# An antibody Fv against an ArsR family regulator

The target is an ArsR family transcriptional regulator from Burkholderiales, possibly a single domain of it. Every structure and binding outcome here is a computed prediction, with no measured affinity behind it.

Target: MDSNLVVRALGALAHESRLAIFRALVVAGPDGMAAGDIAQQVGLAPSSLSFHLKDLSHAELVSARQEGRFVFYTANFDVMKGLIGFLTENCCAGTQCS

Starting Fv: VH: EVQLVESGGGLVQPGGSLRLSCAASGFTFSYYNIHWVRQAPGKGLEWVAVVNPRTGNTNYADSVKGRFTISADTSKNTAYLQMNSLRAEDTAVYYCSRLLYVGGRRLDYWGQGTLVTVSS VL: DIQMTQSPSSLSASVGDRVTITCRASQDIYKYLAWYQQKPGKAPKLLIYSASRLESGVPSRFSGSRSGTDFTLTISSLQPEDFATYYCQQGTPDSPPLTFGQGTKVEIK

Co-folded model of the target and the binder:
């Protein structure tokens, strides 16, 4: 995973609202959530949510899809797995850290 | 486990008032909208009101607007339905339920219901 | 408000029958539709959400489907415990009031 993408992903997650949004989408899984449902779940105004979803999308942490008149957001699990793998790569010089 | 327990139902005269409680446990109360749904004897389900415990935002069915007030107290994990100016047509079993958003909007847990009877 | 038209209002059936109940939404609700079962004196129980997804612990003889704004609950082989009233319910993100169909009572023939 590219270190520039890692920095963007960490920067996007370094906010209470964006972290809450991302965690809700992780729980939702591949089905995702409509923006209105995300806003209600995390207690955000629609304009604030749009701003945060843009930041998360730019960091490739979330994706949008359209189904009829509704737009759904999903967490990008491959990016999250790559991020975790990058942060833990060569942990404890190849030995167990516990 | 998720639990919702209604209380406060009873017999009341027309024009009277009653306060229902919905005590919640087993989940993060502030994350979920709490709904009241009622059922008159022998009739179908009728949505009554909703509160978002985190924001305090509410909405009401037209049949109860101006007479009923829904609220939530996050320190007690409890939602309330204050019913004023009660009418005979408000006679029903009142259920509280949690709206789950993830995977599709649905009322996944319901309380046992509390009976409100409005009669002279 | 979104209106849910449920049909039939009642039906009689025998154990083993295939039972079909329909709901029609007054406008596009995507798959934001749930089905509930209610027995006398009990709270409603969630059966199906997102039009077709079975709630945990619900028997596989229950299924749901969607065709545009028409939604169907099917019981493939009716069992004695399935005699109850069934409700559909919509709750789209852009229509905050939940609305229920009027119910379908499934009675023993």
């Amino acid at each position: 995973m590219d270190s520039n993408l890692v920095v963007r992903a960490l920067g996007a997650l370094a906010h209470e609202s964006r972290l809450a949004i991302f965690r809700a989408l992780v729980v939702a899984g591949p089905d995702g959530m409509a923006a209105g449902d995300i806003a209600q779940q995390v207690g955000l105004a629609p304009s604030s949510l749009s701003f945060h979803l843009k930041d998360l999308s730019h960091a490739e942490l979330v994706s949008a899809r359209q189904e009829g008149r509704f737009v759904f957001y999903t967490a990008n699990f491959d990016v999250m797995k790559g991020l975790i793998g990058f942060l833990t790569e060569n942990c404890c010089a190849g030995t167990q850290c516990s | 486990e998720v639990q919702l327990v209604e209380s406060g139902g009873g017999l009341v005269q027309p024009g009277g008032s009653l306060r229902l409680s919905c005590a919640a446990s087993g989940f993060t109360f502030s994350y979920y909208n709490i709904h009241w749904v009622r059922q008159a004897p022998g009739k179908g389900l009728e949505w009554v009101a909703v509160v978002n415990p985190r924001t305090g935002n509410t909405n009401y069915a037209d049949s109860v607007k101006g007479r009923f007030t829904i609220s939530a107290d996050t320190s007690k994990n409890t939602a309330y339905l204050q019913m004023n100016s009660l009418r005979a047509e408000d006679t029903a079993v009142y259920y509280c339920s949690r709206l789950l958003y993830v995977g599709g909007r649905r009322l996944d847990y319901w309380g046992q219901g509390t009976l409100v009877t409005v009669s002279s | 408000d979104i209106q849910m038209t449920q049909s039939p209002s009642s039906l009689s059936a025998s154990v083993g029958d295939r039972v079909t109940i329909t709901c029609r939404a007054s406008q596009d609700i995507y798959k934001y539709l749930a089905w509930y079962q209610q027995k006398p004196g009990k709270a409603p129980k969630l059966l199906i959400y997102s039009a077709s997804r079975l709630e945990s612990g619900v028997p596989s003889r229950f299924s749901g489907s969607r065709s545009g704004t028409d939604f169907t609950l099917t019981i493939s082989s009716l069992q004695p415990e399935d005699f109850a009233t069934y409700y559909c319910q919509q709750g789209t993100p852009d229509s905050p009031p939940l609305t229920f169909g009027q119910g379908t009572k499934v009675e023993i023939k």

Numbering is sequential along each chain. Residues marked HC (heavy chain) or LC (light chain) belong to the antibody, and unmarked ones to the target.

In the starting design, CDR-H3 lies against the helical residues Val27, Ala28, Asp37 and Gln40, while CDR-H2 rests on Gly43. The light chain covers Phe70 and Phe72 on a strand and forms salt bridges with Asp31 and Arg69. Each mutant is compared with the template, the best design so far, initially this one.

## 1. HC Asn33 to Ala

HC Asn33, in CDR-H1, only grazes Gln40. Shortening it has a negative predicted effect, and the mutant cannot be placed reliably on the target. The amide may matter more than its faint contact suggests.

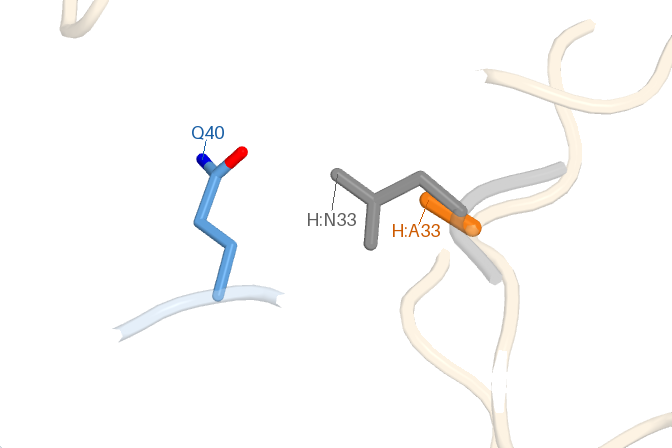
HC Asn33 to Ala near Gln40, overlaid on the template's pose, with the old side chain gray, the new orange and the target blue. Here and below, any dashes link polar atoms that lie close in one sampled model; a bond that most other predictions lack is treated as absent in the text.

## 2. HC Gly103 to Arg

HC Gly103, in CDR-H3, makes marginal contact with Asp31. The predicted effect is positive, and this mutant becomes the template.

The arginine brushes Val27, Ala28 and Asp31, while HC Arg105 stops packing on Asp37 and LC Tyr32 on Phe70. A positive charge near Asp31 may help, although no salt bridge appears in this model.

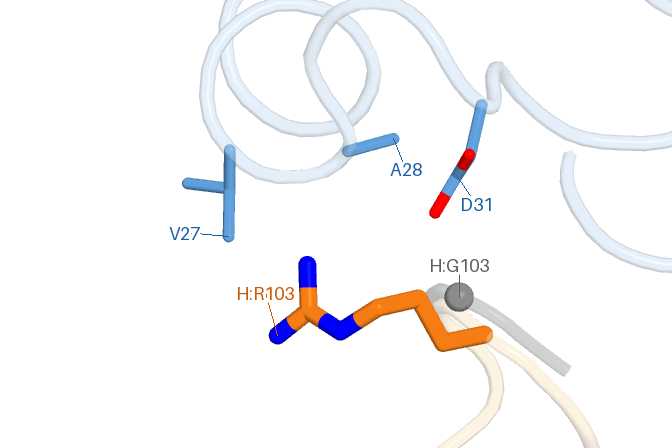
HC Gly103 to Arg, with Val27, Ala28 and Asp31.

## 3. LC Pro93 to Val

LC Pro93, in CDR-L3, sits against Ala34, Gly36, Asp37 and Phe70. Valine has a strongly negative predicted effect, leaving the binding position uncertain. Proline's compact ring probably both fits this spot and holds the loop in shape.

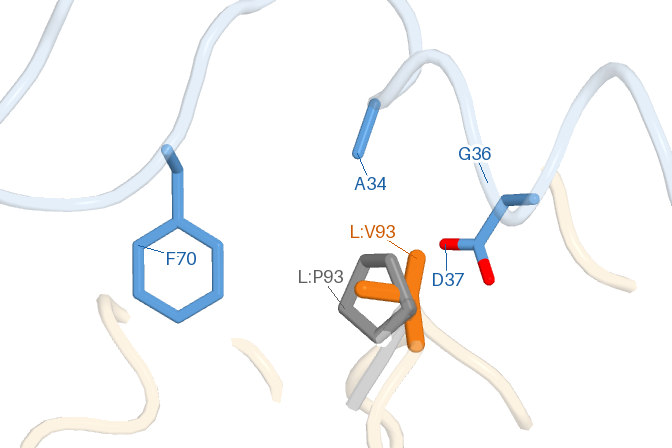
LC Pro93 to Val, with Ala34, Gly36, Asp37 and Phe70.

## 4. HC Asn33 to Ser, HC Asn57 to Asp and HC Arg105 to Met

In the template, HC Asn33 and HC Asn57 hydrogen-bond to the backbone of Gln40 and Gly43 respectively, and HC Arg105 forms a salt bridge with Asp37. Together the mutations have a negative predicted effect.

No dependable arrangement emerges. Serine is shorter, aspartate lacks the amide donor and methionine is uncharged, so any of the three could be responsible.

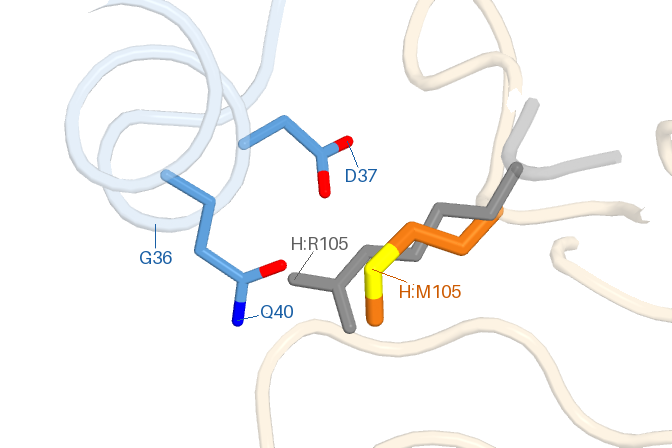
HC Arg105 to Met, with Gly36, Asp37 and Gln40.

## 5. LC Arg53 to Phe

LC Arg53, in CDR-L2, pairs with Asp31. The predicted effect is roughly neutral, and the template stays. Phenylalanine finds no lasting contact, which suggests that this salt bridge contributes little.

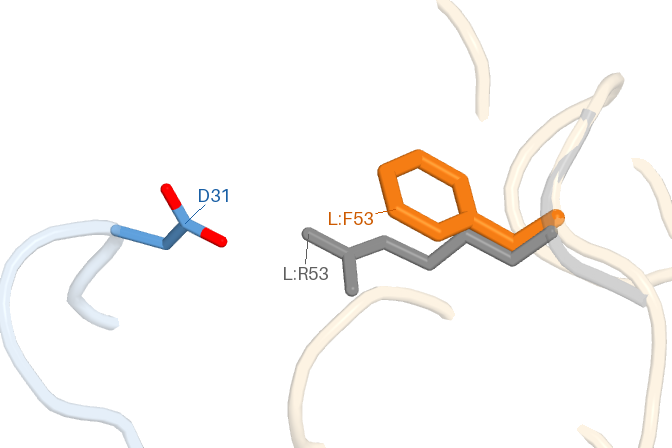
LC Arg53 to Phe, with Asp31.

## 6. HC Thr55 to Tyr and LC Thr92 to Leu

HC Thr55 rests on Gly43, and LC Thr92 on Phe70. For this pair the predicted effect is strongly negative, and the complex is poorly defined. Both replacements are larger and may crowd the target, but their effects cannot be separated.

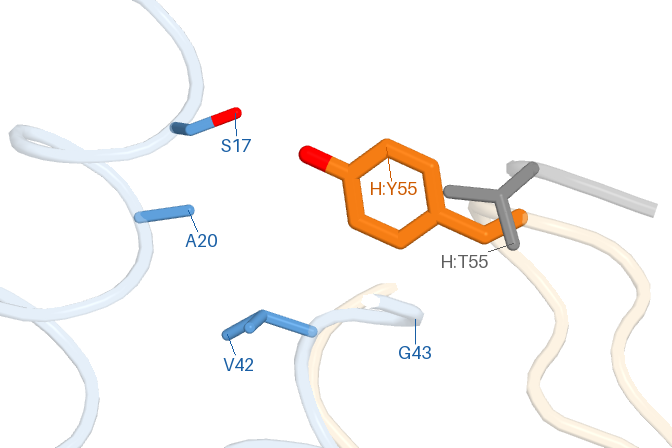
HC Thr55 to Tyr, with Ser17, Ala20, Val42 and Gly43.

## 7. HC Asn33 to Leu and HC Thr55 to Val

HC Asn33 bonds to the Gln40 backbone, and HC Thr55 lies against Gly43. Making both nonpolar has a negative predicted effect, with no trustworthy placement. Sizes change little, so lost hydrogen-bonding capacity is a plausible cause. At HC position 33, that would also fit the alanine and the serine, which may be too short to reach.

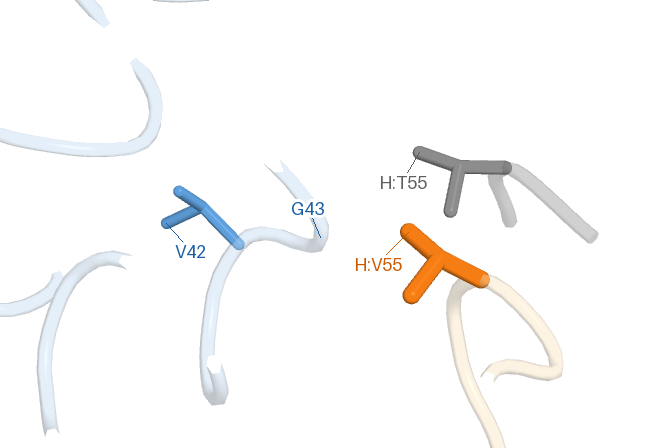
HC Thr55 to Val, with Val42 and Gly43.

## 8. HC Tyr31 to Glu and LC Tyr30 to Asp

HC Tyr31 only skims Arg23. LC Tyr30, in CDR-L1, hydrogen-bonds to Glu67 and packs against it, Phe70 and Phe72. The predicted effect is positive, and the double mutant is the new template.

HC Glu31 forms a salt bridge with Arg23, while LC Asp30 retains only the Phe70 contact. LC Asp28 gains a salt bridge with Arg69, and LC Tyr32 trades Phe72 for Phe70. LC Arg53 loses Asp31, and LC Pro93 loses Gly36. Better charge matching around the target's arginines may outweigh the lost packing, though neither mutation is tested alone.

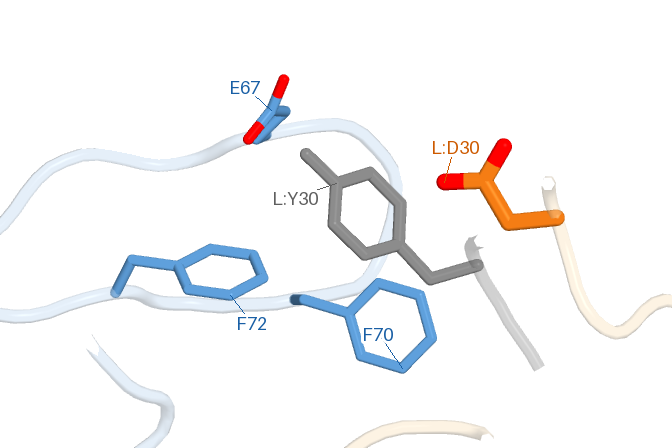
LC Tyr30 to Asp, with Glu67, Phe70 and Phe72.

## 9. HC Val102 to Lys

HC Val102, in CDR-H3, packs against Ala28. A strongly negative predicted effect follows, and the mutant has no reliable binding mode. In this template, a long charged side chain may be hard to accommodate at a small nonpolar contact.

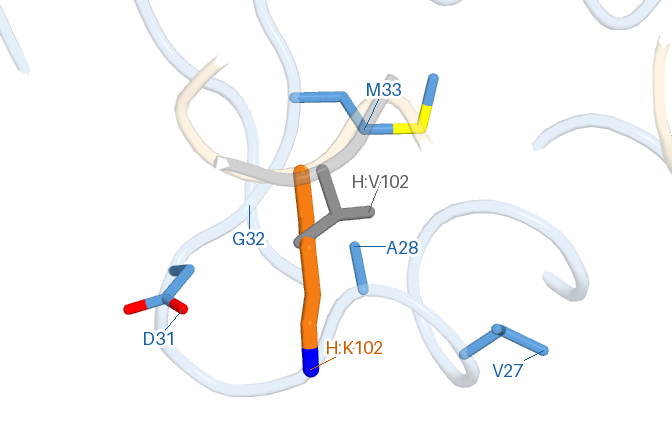
HC Val102 to Lys, with Val27, Ala28, Asp31, Gly32 and Met33.

## 10. HC Tyr101 to Leu

HC Tyr101, in CDR-H3, spans Met33, Asp37, Gln40 and Gln41. With leucine, the predicted effect is negative.

Leucine keeps all of these but Met33, and the Fv shifts. HC Arg103 gains packing on Ala28 and HC Arg105 on Asp37, but the Arg23 salt bridge goes, as do the bonds from HC Asn33 and HC Asn52 to the target's backbone. HC Asn33 bonds to the Gln40 side chain instead. The broad aromatic ring probably helps seat the heavy chain.

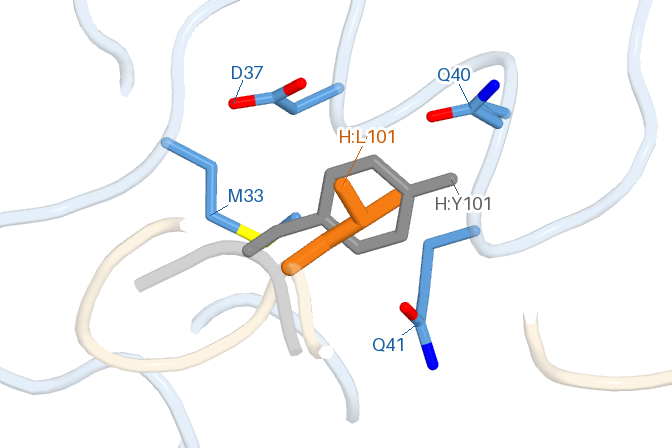
HC Tyr101 to Leu, with Met33, Asp37, Gln40 and Gln41.

## 11. HC Val102 to Lys, LC Asp94 to Glu and LC Pro97 to Ile

HC Val102 touches Ala28. LC Asp94 hydrogen-bonds to the backbone of Gly36 and Asp37, but lies close to the like charge of Asp37. LC Pro97 has no persistent target contact. The predicted effect is strongly positive, and this mutant takes over as template.

HC Lys102 packs on Ala28 and Met33. LC Glu94 forms a salt bridge with Arg69 and lies against Phe70, while LC Ile97 stays clear of the target. LC Pro93 regains Gly36, LC Thr92 leaves Phe70, and HC Asn57 exchanges its hydrogen bond to Gly43 for packing.

Because the lysine alone was strongly unfavorable, the gain appears to require one or both LC mutations. Glutamate's extra reach plausibly turns repulsion into attraction, and removing the proline may let the loop adjust.

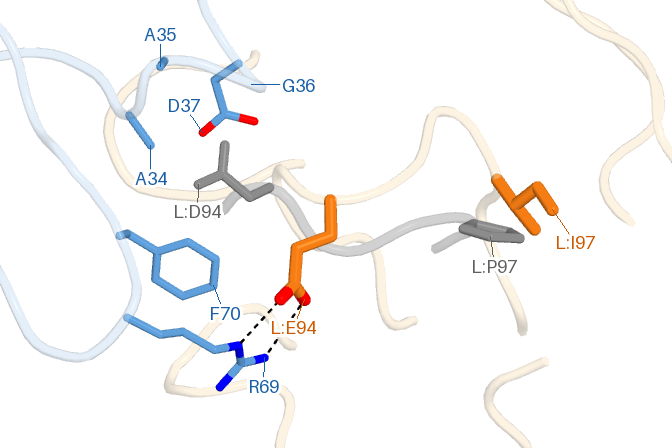
LC Asp94 to Glu and LC Pro97 to Ile, with Ala34, Ala35, Gly36, Asp37, Arg69 and Phe70.

## 12. HC Glu31 to Asp

HC Glu31 holds the salt bridge with Arg23. The predicted effect is negligible, so the template is retained. The shorter acid makes no consistent contact, suggesting that the bridge itself is dispensable, although the negative charge could still help from a distance.

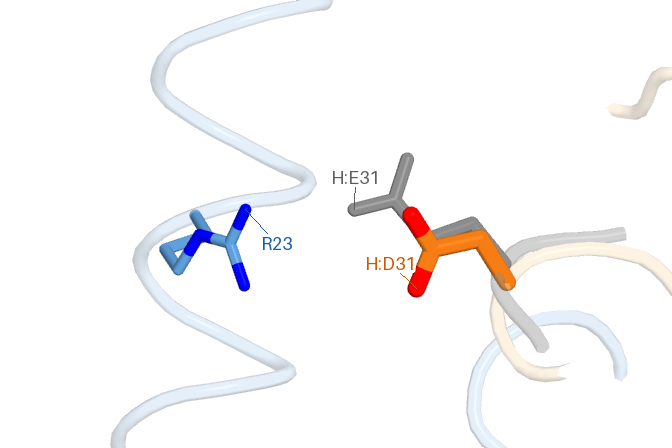
HC Glu31 to Asp, with Arg23.

## 13. HC Thr55 to Ser and LC Glu94 to Trp

HC Thr55 now both packs on Gly43 and bonds to its backbone. LC Glu94 engages Arg69 and Phe70. Changing the two has a strongly negative predicted effect, and the docking becomes uncertain. Tryptophan adds bulk and removes the charge, while serine gives up a methyl group. Either could contribute.

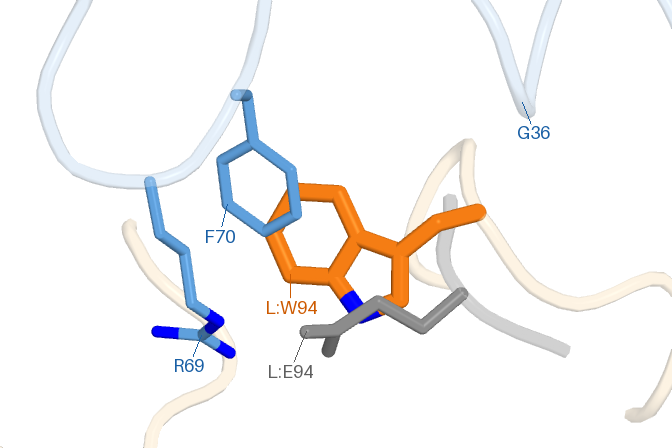
LC Glu94 to Trp, overlaid on the template's pose, with Gly36, Arg69 and Phe70.

## 14. HC Tyr101 to Leu and LC Pro93 to Phe

HC Tyr101 covers Asp37, Gln40 and Gln41, and LC Pro93 meets Ala34, Gly36, Asp37 and Phe70. Here the predicted effect is strongly negative, with no convincing fit to the target. Single mutations at each position were unfavorable in earlier templates, so both probably take a toll.

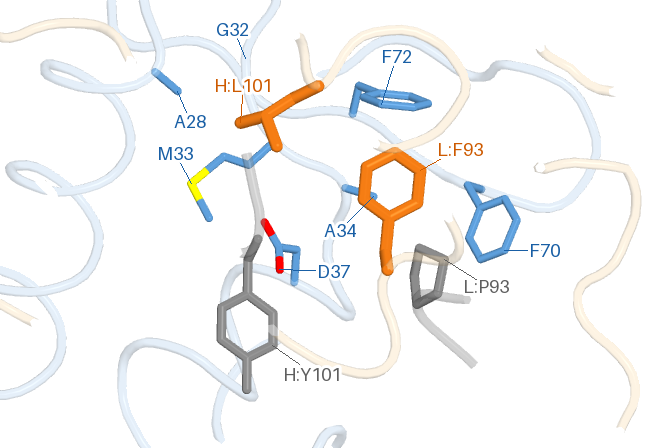
HC Tyr101 to Leu and LC Pro93 to Phe, with Ala28, Gly32, Met33, Ala34, Asp37, Phe70 and Phe72.

## 15. LC Pro96 to Glu

LC Pro96, in CDR-L3, makes only glancing contact with Gln40. Glutamate's predicted effect is strongly negative.

The new side chain packs on Gln40, and the LC Ser95 backbone gains a hydrogen bond to it, while HC Asn57 leaves Gly43. These contacts do not explain so large a drop. A looser loop, or another acid near Asp37, may be the cause.

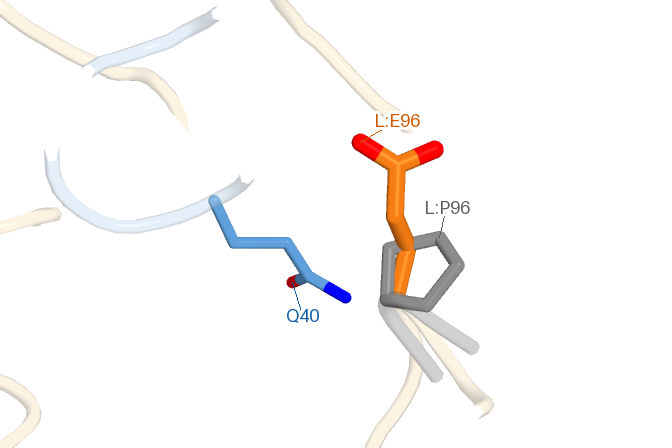
LC Pro96 to Glu, with Gln40.

## The final design

Mutant 11 is the best overall, with a strongly positive predicted effect relative to the start, though its modelled interface is only moderately certain. It carries HC Glu31, HC Lys102, HC Arg103, LC Asp30, LC Glu94 and LC Ile97.

Final Fv: VH: EVQLVESGGGLVQPGGSLRLSCAASGFTFSEYNIHWVRQAPGKGLEWVAVVNPRTGNTNYADSVKGRFTISADTSKNTAYLQMNSLRAEDTAVYYCSRLLYKRGRRLDYWGQGTLVTVSS VL: DIQMTQSPSSLSASVGDRVTITCRASQDIDKYLAWYQQKPGKAPKLLIYSASRLESGVPSRFSGSRSGTDFTLTISSLQPEDFATYYCQQGTPESPILTFGQGTKVEIK

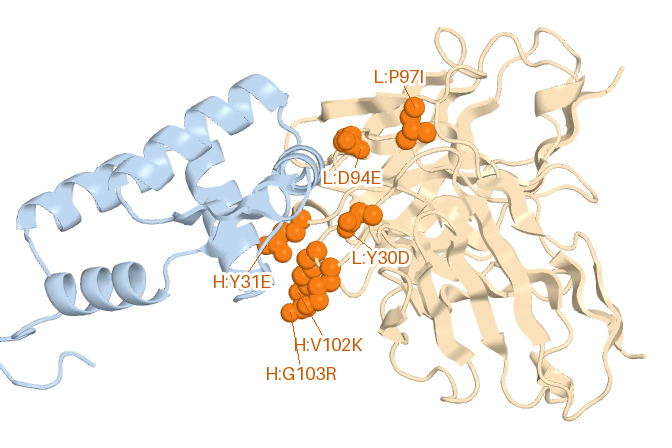
The final complex, with the target pale blue, the Fv pale orange and the mutated side chains as orange spheres.

## What the target wants

At the center, the predictions favor an aromatic HC Tyr101 over Asp37, Gln40 and Gln41, and a compact LC Pro93 between Asp37 and Phe70. The backbone from Gln40 to Gly43 appears to suit modest polar side chains, notably HC Asn33, alongside HC Asn52 and HC Thr55. The evidence for the threonine comes only from combined mutations.

Around this center, the favored design matches charges: HC Arg103 with Asp31, HC Arg105 with Asp37, and LC Asp28 and LC Glu94 with Arg69. Not every salt bridge counts, as those of LC Arg53 and HC Glu31 can be lost with little predicted change.

The predictions argue against replacing HC Asn33, HC Tyr101, LC Pro93 or LC Pro96 with the residues tried, and more tentatively against bulk at HC position 55 or LC positions 92 and 94. They favor HC Lys102 only in company with the CDR-L3 mutations.